Designing a minibinder against a Clostridiaceae DUF3006 domain

The binder covers a surface formed by the helical C-terminal stretch of a DUF3006 domain-containing protein from Clostridiaceae, together with the neighbouring strands. The helical part exposes leucine, isoleucine and tryptophan side chains, while the strands present several charged ones. All structures and outcomes here are model predictions, with no experimental test behind them.

Target sequence: MKVLIDRFEGDYAVCERENREIINIEKYKIPKEAKEGDVLIIENDRIIIDKEETEKRKKEIEALTDDIWE

Starting binder, 76 residues: SLAARRKVEIAKLQVARLKKLLEGIESPTVLKELLGILRRQVNEKAAVARNNGAPEGEREAYEAAMKVIEEFEAQQ

Each candidate mutates the incumbent, meaning the best binder so far, and is compared with it. The incumbent stays unchanged unless a replacement is mentioned.

The first candidate is L34R, in the binder's second helix, where Leu34 rests against target Ile61. Predicted affinity falls sharply. The model cannot place this binder reliably, probably because a long, charged side chain suits this nonpolar contact poorly.

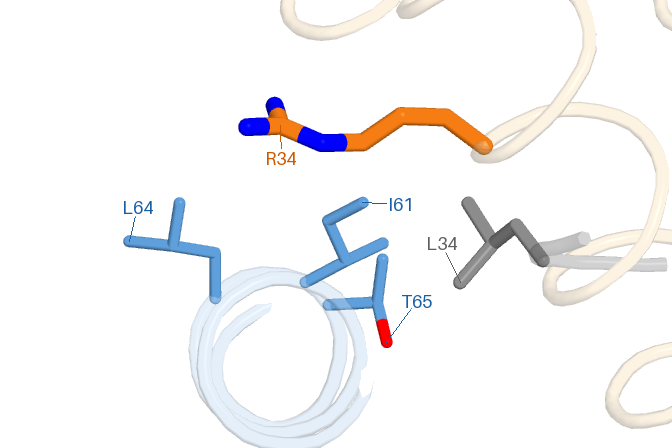
L34R beside target Ile61, Leu64 and Thr65, with the old side chain in gray, the new one in orange and target residues in blue. The close-ups each come from a single predicted structure, whose polar contacts are dashed; only those that persist from model to model count as bonds in the text.

L38R and Q41M come together in the same helix. Leu38 touches target Thr65, and Gln41 hydrogen-bonds to target Thr65 and Trp69. Computed binding goes down. Arg38 gains a salt bridge to target Asp67 and a hydrogen bond to the Leu64 backbone, but Met41 only grazes Thr65, and binder Arg17 lets go of the target. The new contacts apparently do not repay those losses.

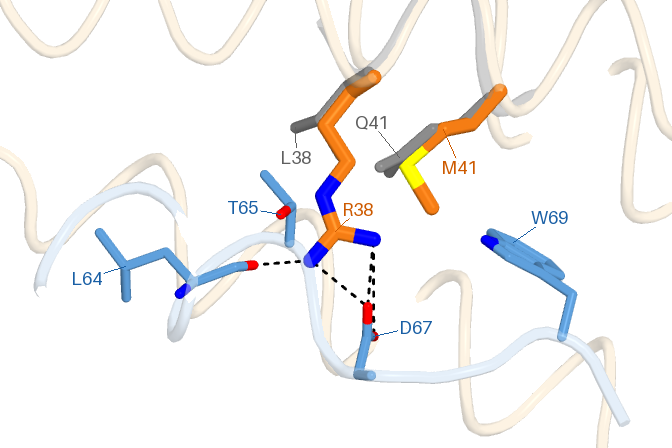
L38R and Q41M near target Leu64, Thr65, Asp67 and Trp69, with the old binder overlaid on the new pose.

L18H and L21Y alter the first helix, where Leu18 meets target Ile68 and Leu21 meets target Leu64 and Thr65. The pair is predicted to be strongly deleterious. No dependable binding mode emerges. Polar rings may fit badly on this aliphatic surface, though either mutation could be responsible.

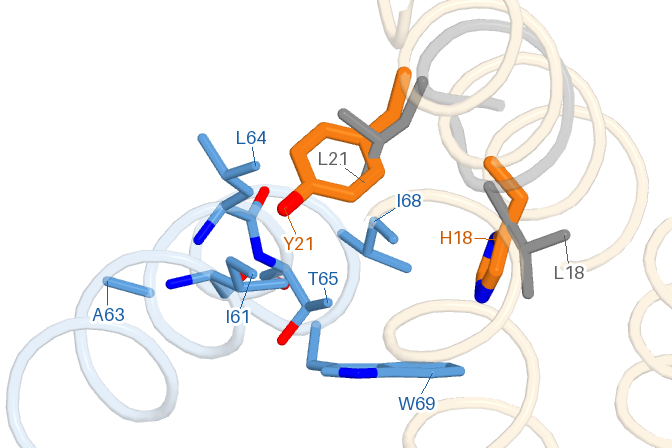
L18H and L21Y overlaid on the earlier pose, near target Leu64, Thr65 and Ile68.

Q41Y replaces only the glutamine that bonds to target Thr65 and Trp69. Predicted affinity drops steeply. The binder's placement becomes uncertain, perhaps because the ring is too bulky here.

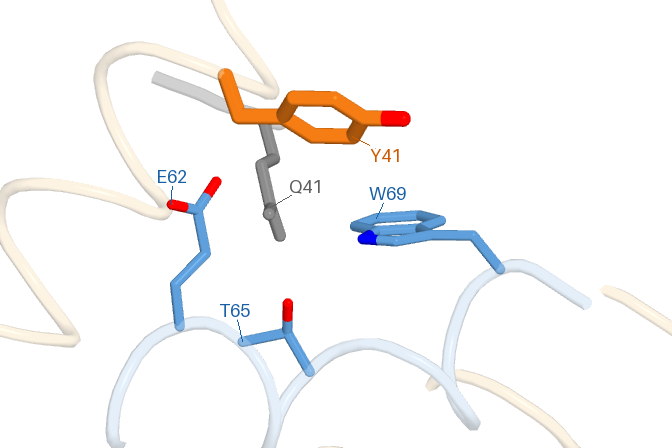
Q41Y overlaid on the earlier pose, beside target Glu62, Thr65 and Trp69.

L18V and L34V shorten the leucines facing target Ile68 and Ile61, respectively. Predicted affinity rises, and this candidate becomes the incumbent. Val18 still reaches Ile68, while Val34 only brushes target Ile61 and Thr65. Binder Arg17 trades its backbone hydrogen bond from target Asp67 to Glu70, and binder Ser27 gains a bond to target Glu16. Smaller side chains may let the helices settle differently, but neither valine can be credited alone.

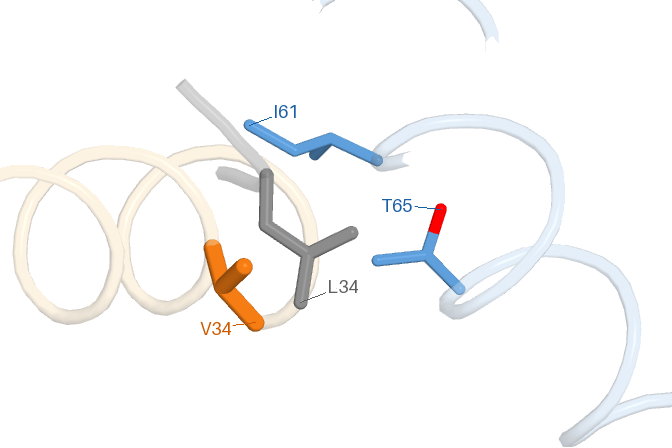
L34V next to target Ile61 and Thr65.

Next come R17F and E26Q. Arg17, in the first helix, lies against target Ile68 and hydrogen-bonds to the backbone of Ile68 and Glu70, while Glu26, in a loop, hardly reaches target Arg20. Computed binding goes down. Phe17 keeps the nonpolar contact and Gln26 remains marginal, so the lost backbone bonds are a likely cause.

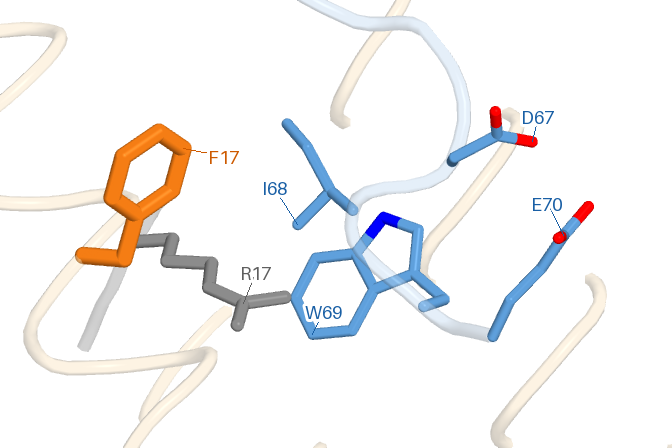
R17F beside target Asp67, Ile68, Trp69 and Glu70.

L21H changes a leucine now nestled among target Leu64, Thr65 and Ile68. The predicted loss of affinity is large. His21 finds a hydrogen bond to target Asp67, but loses Thr65, and binder Gln14 slips off target Ile68. This position seems to need nonpolar packing more than an extra polar bond.

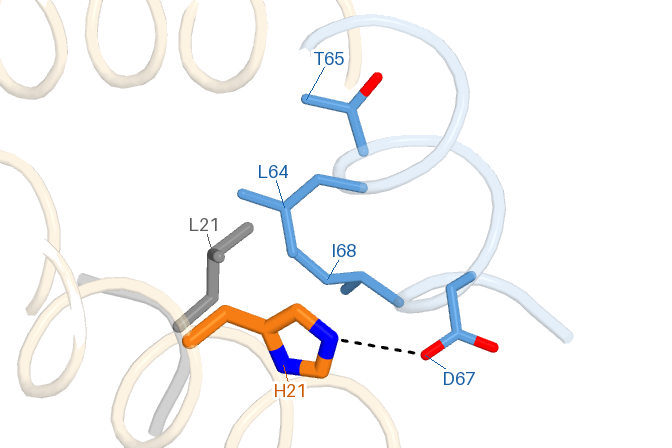
L21H among target Leu64, Thr65, Asp67 and Ile68.

E33L and K45H both sit in the second helix. Glu33 forms a salt bridge with target Arg57 and touches Ile61, and Lys45 lies along target Trp69. The combination is predicted to be deleterious. Leu33 and His45 keep the contacts with Ile61 and Trp69, which leaves the missing salt bridge as a plausible explanation.

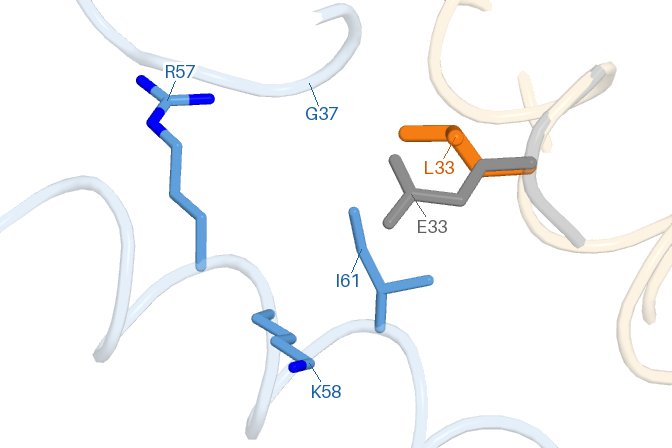
E33L near target Arg57, Lys58 and Ile61.

R17K and E26N revisit the arginine bonded to the target's Ile68 and Glu70 backbone and the glutamate near target Arg20. Computed binding goes far down. Lys17 still touches Ile68 but bonds to the target's Asp67 backbone instead, and Asn26 stays peripheral. Positive charge alone may not substitute for arginine's broad hydrogen-bonding group.

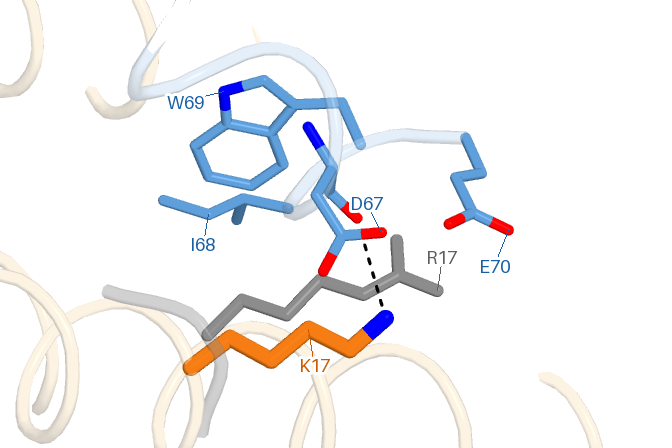
R17K alongside target Asp67, Ile68, Trp69 and Glu70.

R17N is paired with T29V. Besides the arginine's backbone bonds, this involves Thr29, early in the second helix, which contacts target Leu4 and hydrogen-bonds to target Asp6 and Glu16. Predicted affinity falls heavily. Asn17 scarcely reaches target Ile68, and Val29 keeps threonine's packing without its side-chain bonds. Binder Lys32 also loses its salt bridge to Asp6, so both ends of the interface probably suffer.

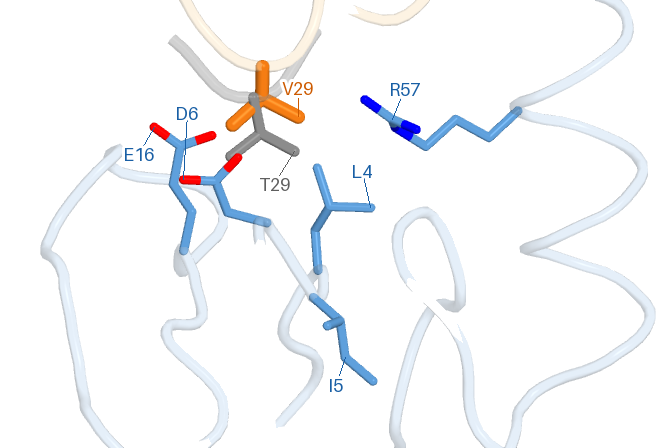
T29V facing target Leu4, Asp6 and Glu16.

T29Y changes only that threonine, the partner of target Leu4, Asp6 and Glu16. It is predicted to be highly deleterious. Tyr29 leans on target Leu4, Gly37 and Ile61 but bonds to neither acid. Together with the valine variant, this suggests that a hydroxyl is needed close to the binder's backbone.

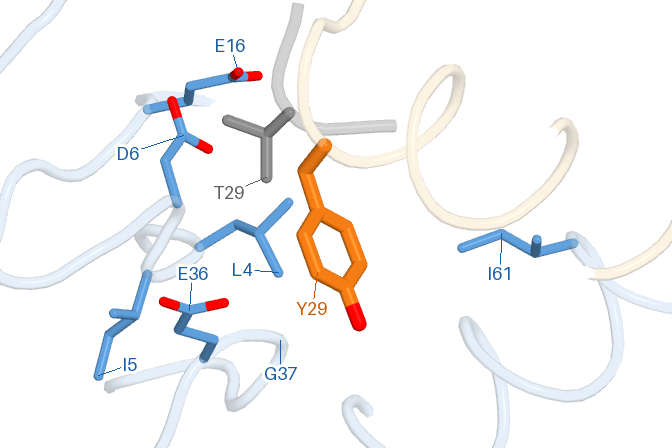
T29Y with target Leu4, Asp6, Glu16, Gly37 and Ile61.

R17E and P28R swap out the arginine holding the target's C-terminal backbone and a proline that just grazes target Glu16. Computed binding drops a long way. Glu17 touches target Ile68 without the backbone bonds, and Arg28 lands near target Arg7. Lost bonds and like-charge repulsion could both contribute.

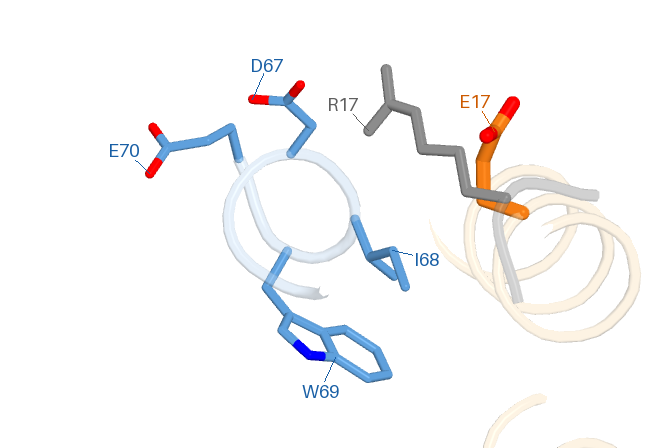
R17E near target Asp67, Ile68, Trp69 and Glu70.

Q14M replaces a first-helix glutamine that lies against target Ile68 and Trp69 and hydrogen-bonds to the Trp69 backbone. Predicted affinity falls substantially. Met14 retains both packing partners but not the bond, which points to the amide as the useful part.

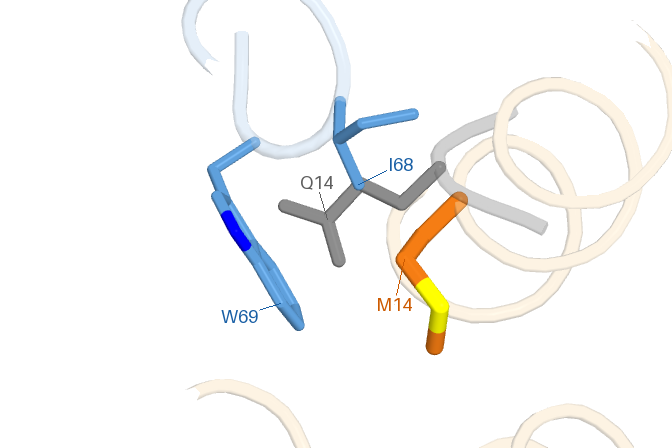
Q14M against target Ile68 and Trp69.

Q14E makes that same neighbour of target Ile68 and Trp69 acidic, while V34L restores leucine where valine lightly touches target Ile61 and Thr65. Computed binding goes down. Leu34 contacts target Ile61 and Leu64. Glu14 leaves Ile68 and bonds to the target's Glu70 backbone, as binder Arg17 loses its own bond there. That rearrangement may outweigh the fuller packing at position 34.

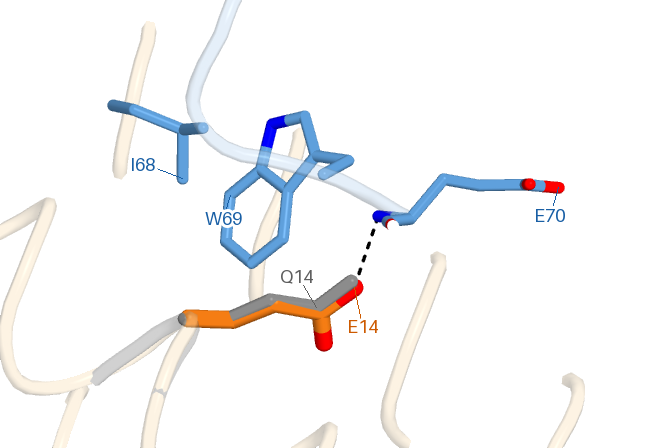
Q14E near target Ile68, Trp69 and Glu70, with the old binder overlaid on the new pose.

S27T and P28M lie where the loop enters the second helix. Ser27 hydrogen-bonds to target Glu16 and touches Arg20, and Pro28 skims Glu16. The pair is predicted to be very deleterious. Thr27 loses the bond, Met28 finds no lasting partner, and binder Thr29 also releases Glu16. The local shape that aims both hydroxyls is probably disturbed.

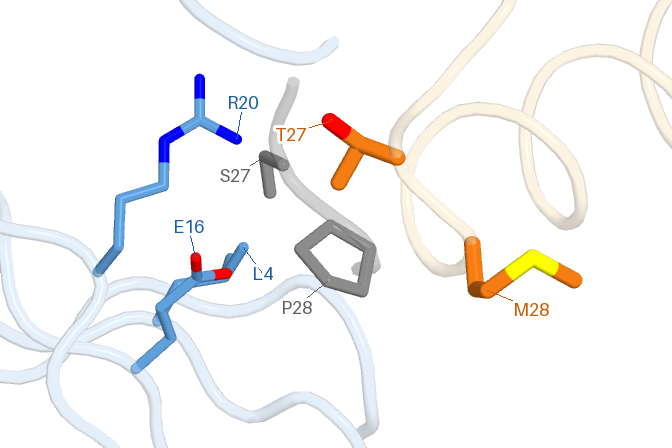
S27T and P28M near target Leu4, Glu16 and Arg20.

R17W and V18F put aromatic rings at two positions touching target Ile68, including the arginine that bonds to its backbone. Predicted affinity falls markedly. Phe18 reaches target Ile68 and Trp69, but Trp17 makes no consistent contact. Added nonpolar surface seems unable to replace the arginine's bonds.

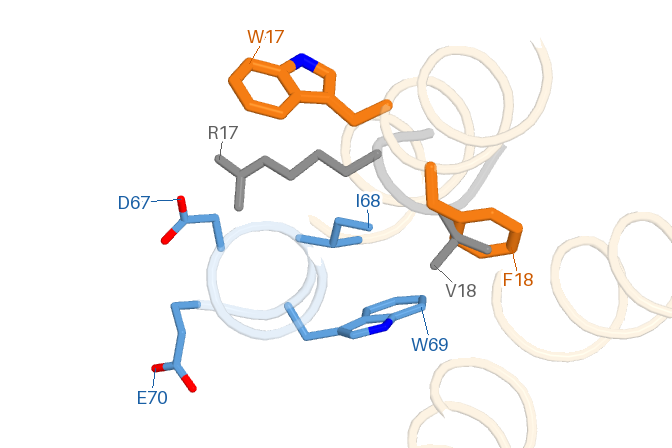
R17W and V18F beside target Asp67, Ile68, Trp69 and Glu70.

V34M comes with Q41G. Val34 is in light contact with target Ile61 and Thr65, and Gln41 both touches and hydrogen-bonds to target Trp69. Computed binding goes down. Met34 spreads across target Ile61, Leu64 and Thr65, whereas Gly41 nearly loses Trp69. Glycine may leave the tryptophan uncovered and loosen the helix, though the methionine could share the blame.

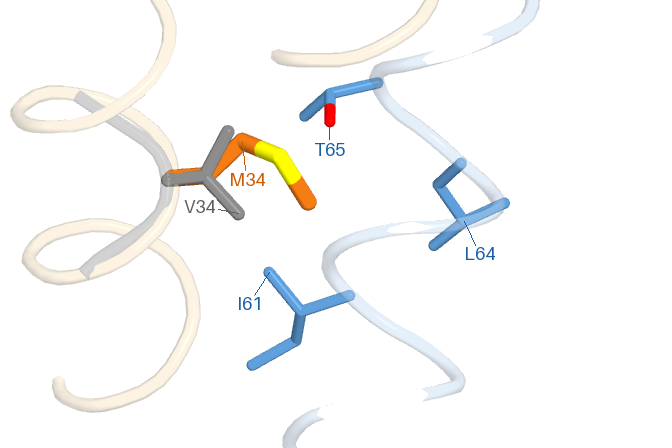
V34M against target Ile61, Leu64 and Thr65.

Q41L and Y62W change the glutamine bonded to target Trp69 and a third-helix tyrosine at the edge of that same residue. A large fall in affinity is predicted. Leu41 contacts Trp69 without a hydrogen bond, Trp62 has no stable target partner, and binder Arg17 loses target Glu70. The contacts do not show which mutation does the damage.

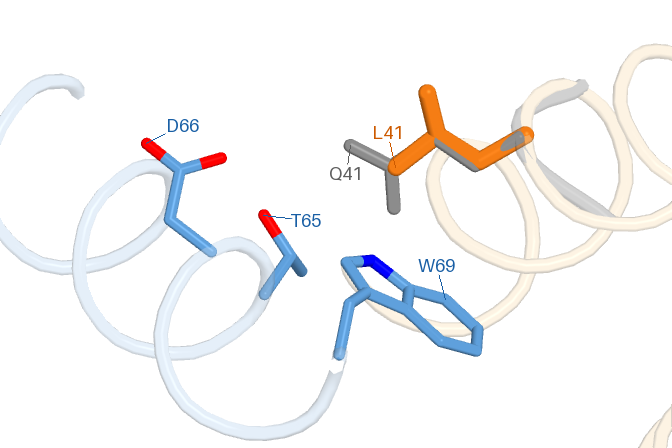
Q41L next to target Thr65, Asp66 and Trp69.

Q41P alone replaces the glutamine that touches and bonds to target Trp69. It is predicted to be beneficial and becomes the incumbent. Pro41 rests against the tryptophan with no hydrogen bond, so that bond is evidently dispensable. Proline usually strains a helix, and the contacts do not explain the gain. One possibility is that its compact ring fits better than longer side chains while covering more than glycine.

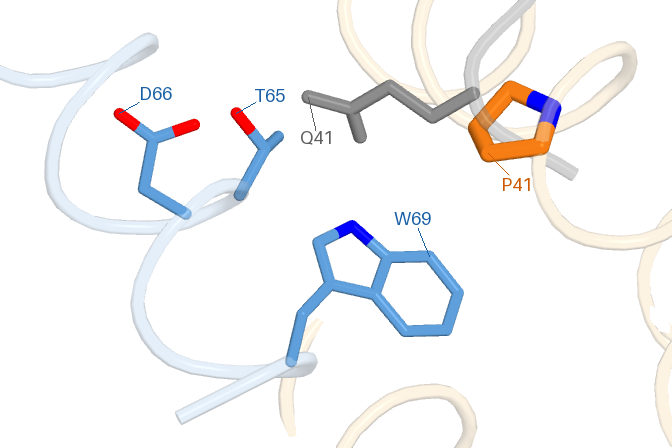
Q41P beside target Thr65, Asp66 and Trp69.

The best design overall carries L18V, L34V and Q41P. Its interface is modelled with confidence, and its predicted binding is far better than that of the starting binder.

Final sequence: SLAARRKVEIAKLQVARVKKLLEGIESPTVLKEVLGILRRPVNEKAAVARNNGAPEGEREAYEAAMKVIEEFEAQQ

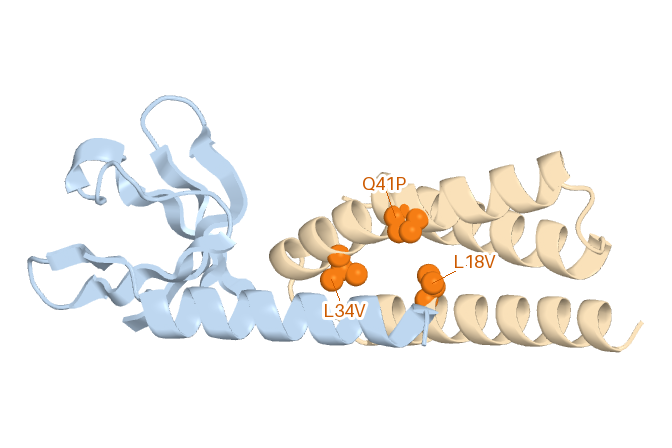
The final complex, with the target in pale blue, the binder in pale orange and the side chains that differ from the start as orange spheres.

Along the target's Ile61, Leu64, Thr65, Ile68 and Trp69, the predictions favor modestly sized nonpolar side chains: leucine at binder position 21, valines at 18 and 34 (supported as a pair), and proline at 41. Binder Val30, Ile37, Leu38, Val42 and Lys45 complete that cover, although none is tested individually.

Around this patch, the predictions favor specific polar contacts. Binder Gln14 and Arg17 hold the target's C-terminal backbone, Ser27 and Thr29 offer small hydroxyl groups to target Glu16, and Thr29 and Lys32 engage target Asp6. Binder Glu33 pairs with target Arg57. The evidence is most direct for Gln14 and Thr29, and every candidate that replaces Arg17 fares worse, though always alongside another mutation. The predictions argue against charge at binder position 34, polar rings at 21, tyrosine at 29 or 41, and giving up those peripheral hydrogen bonds for extra nonpolar bulk.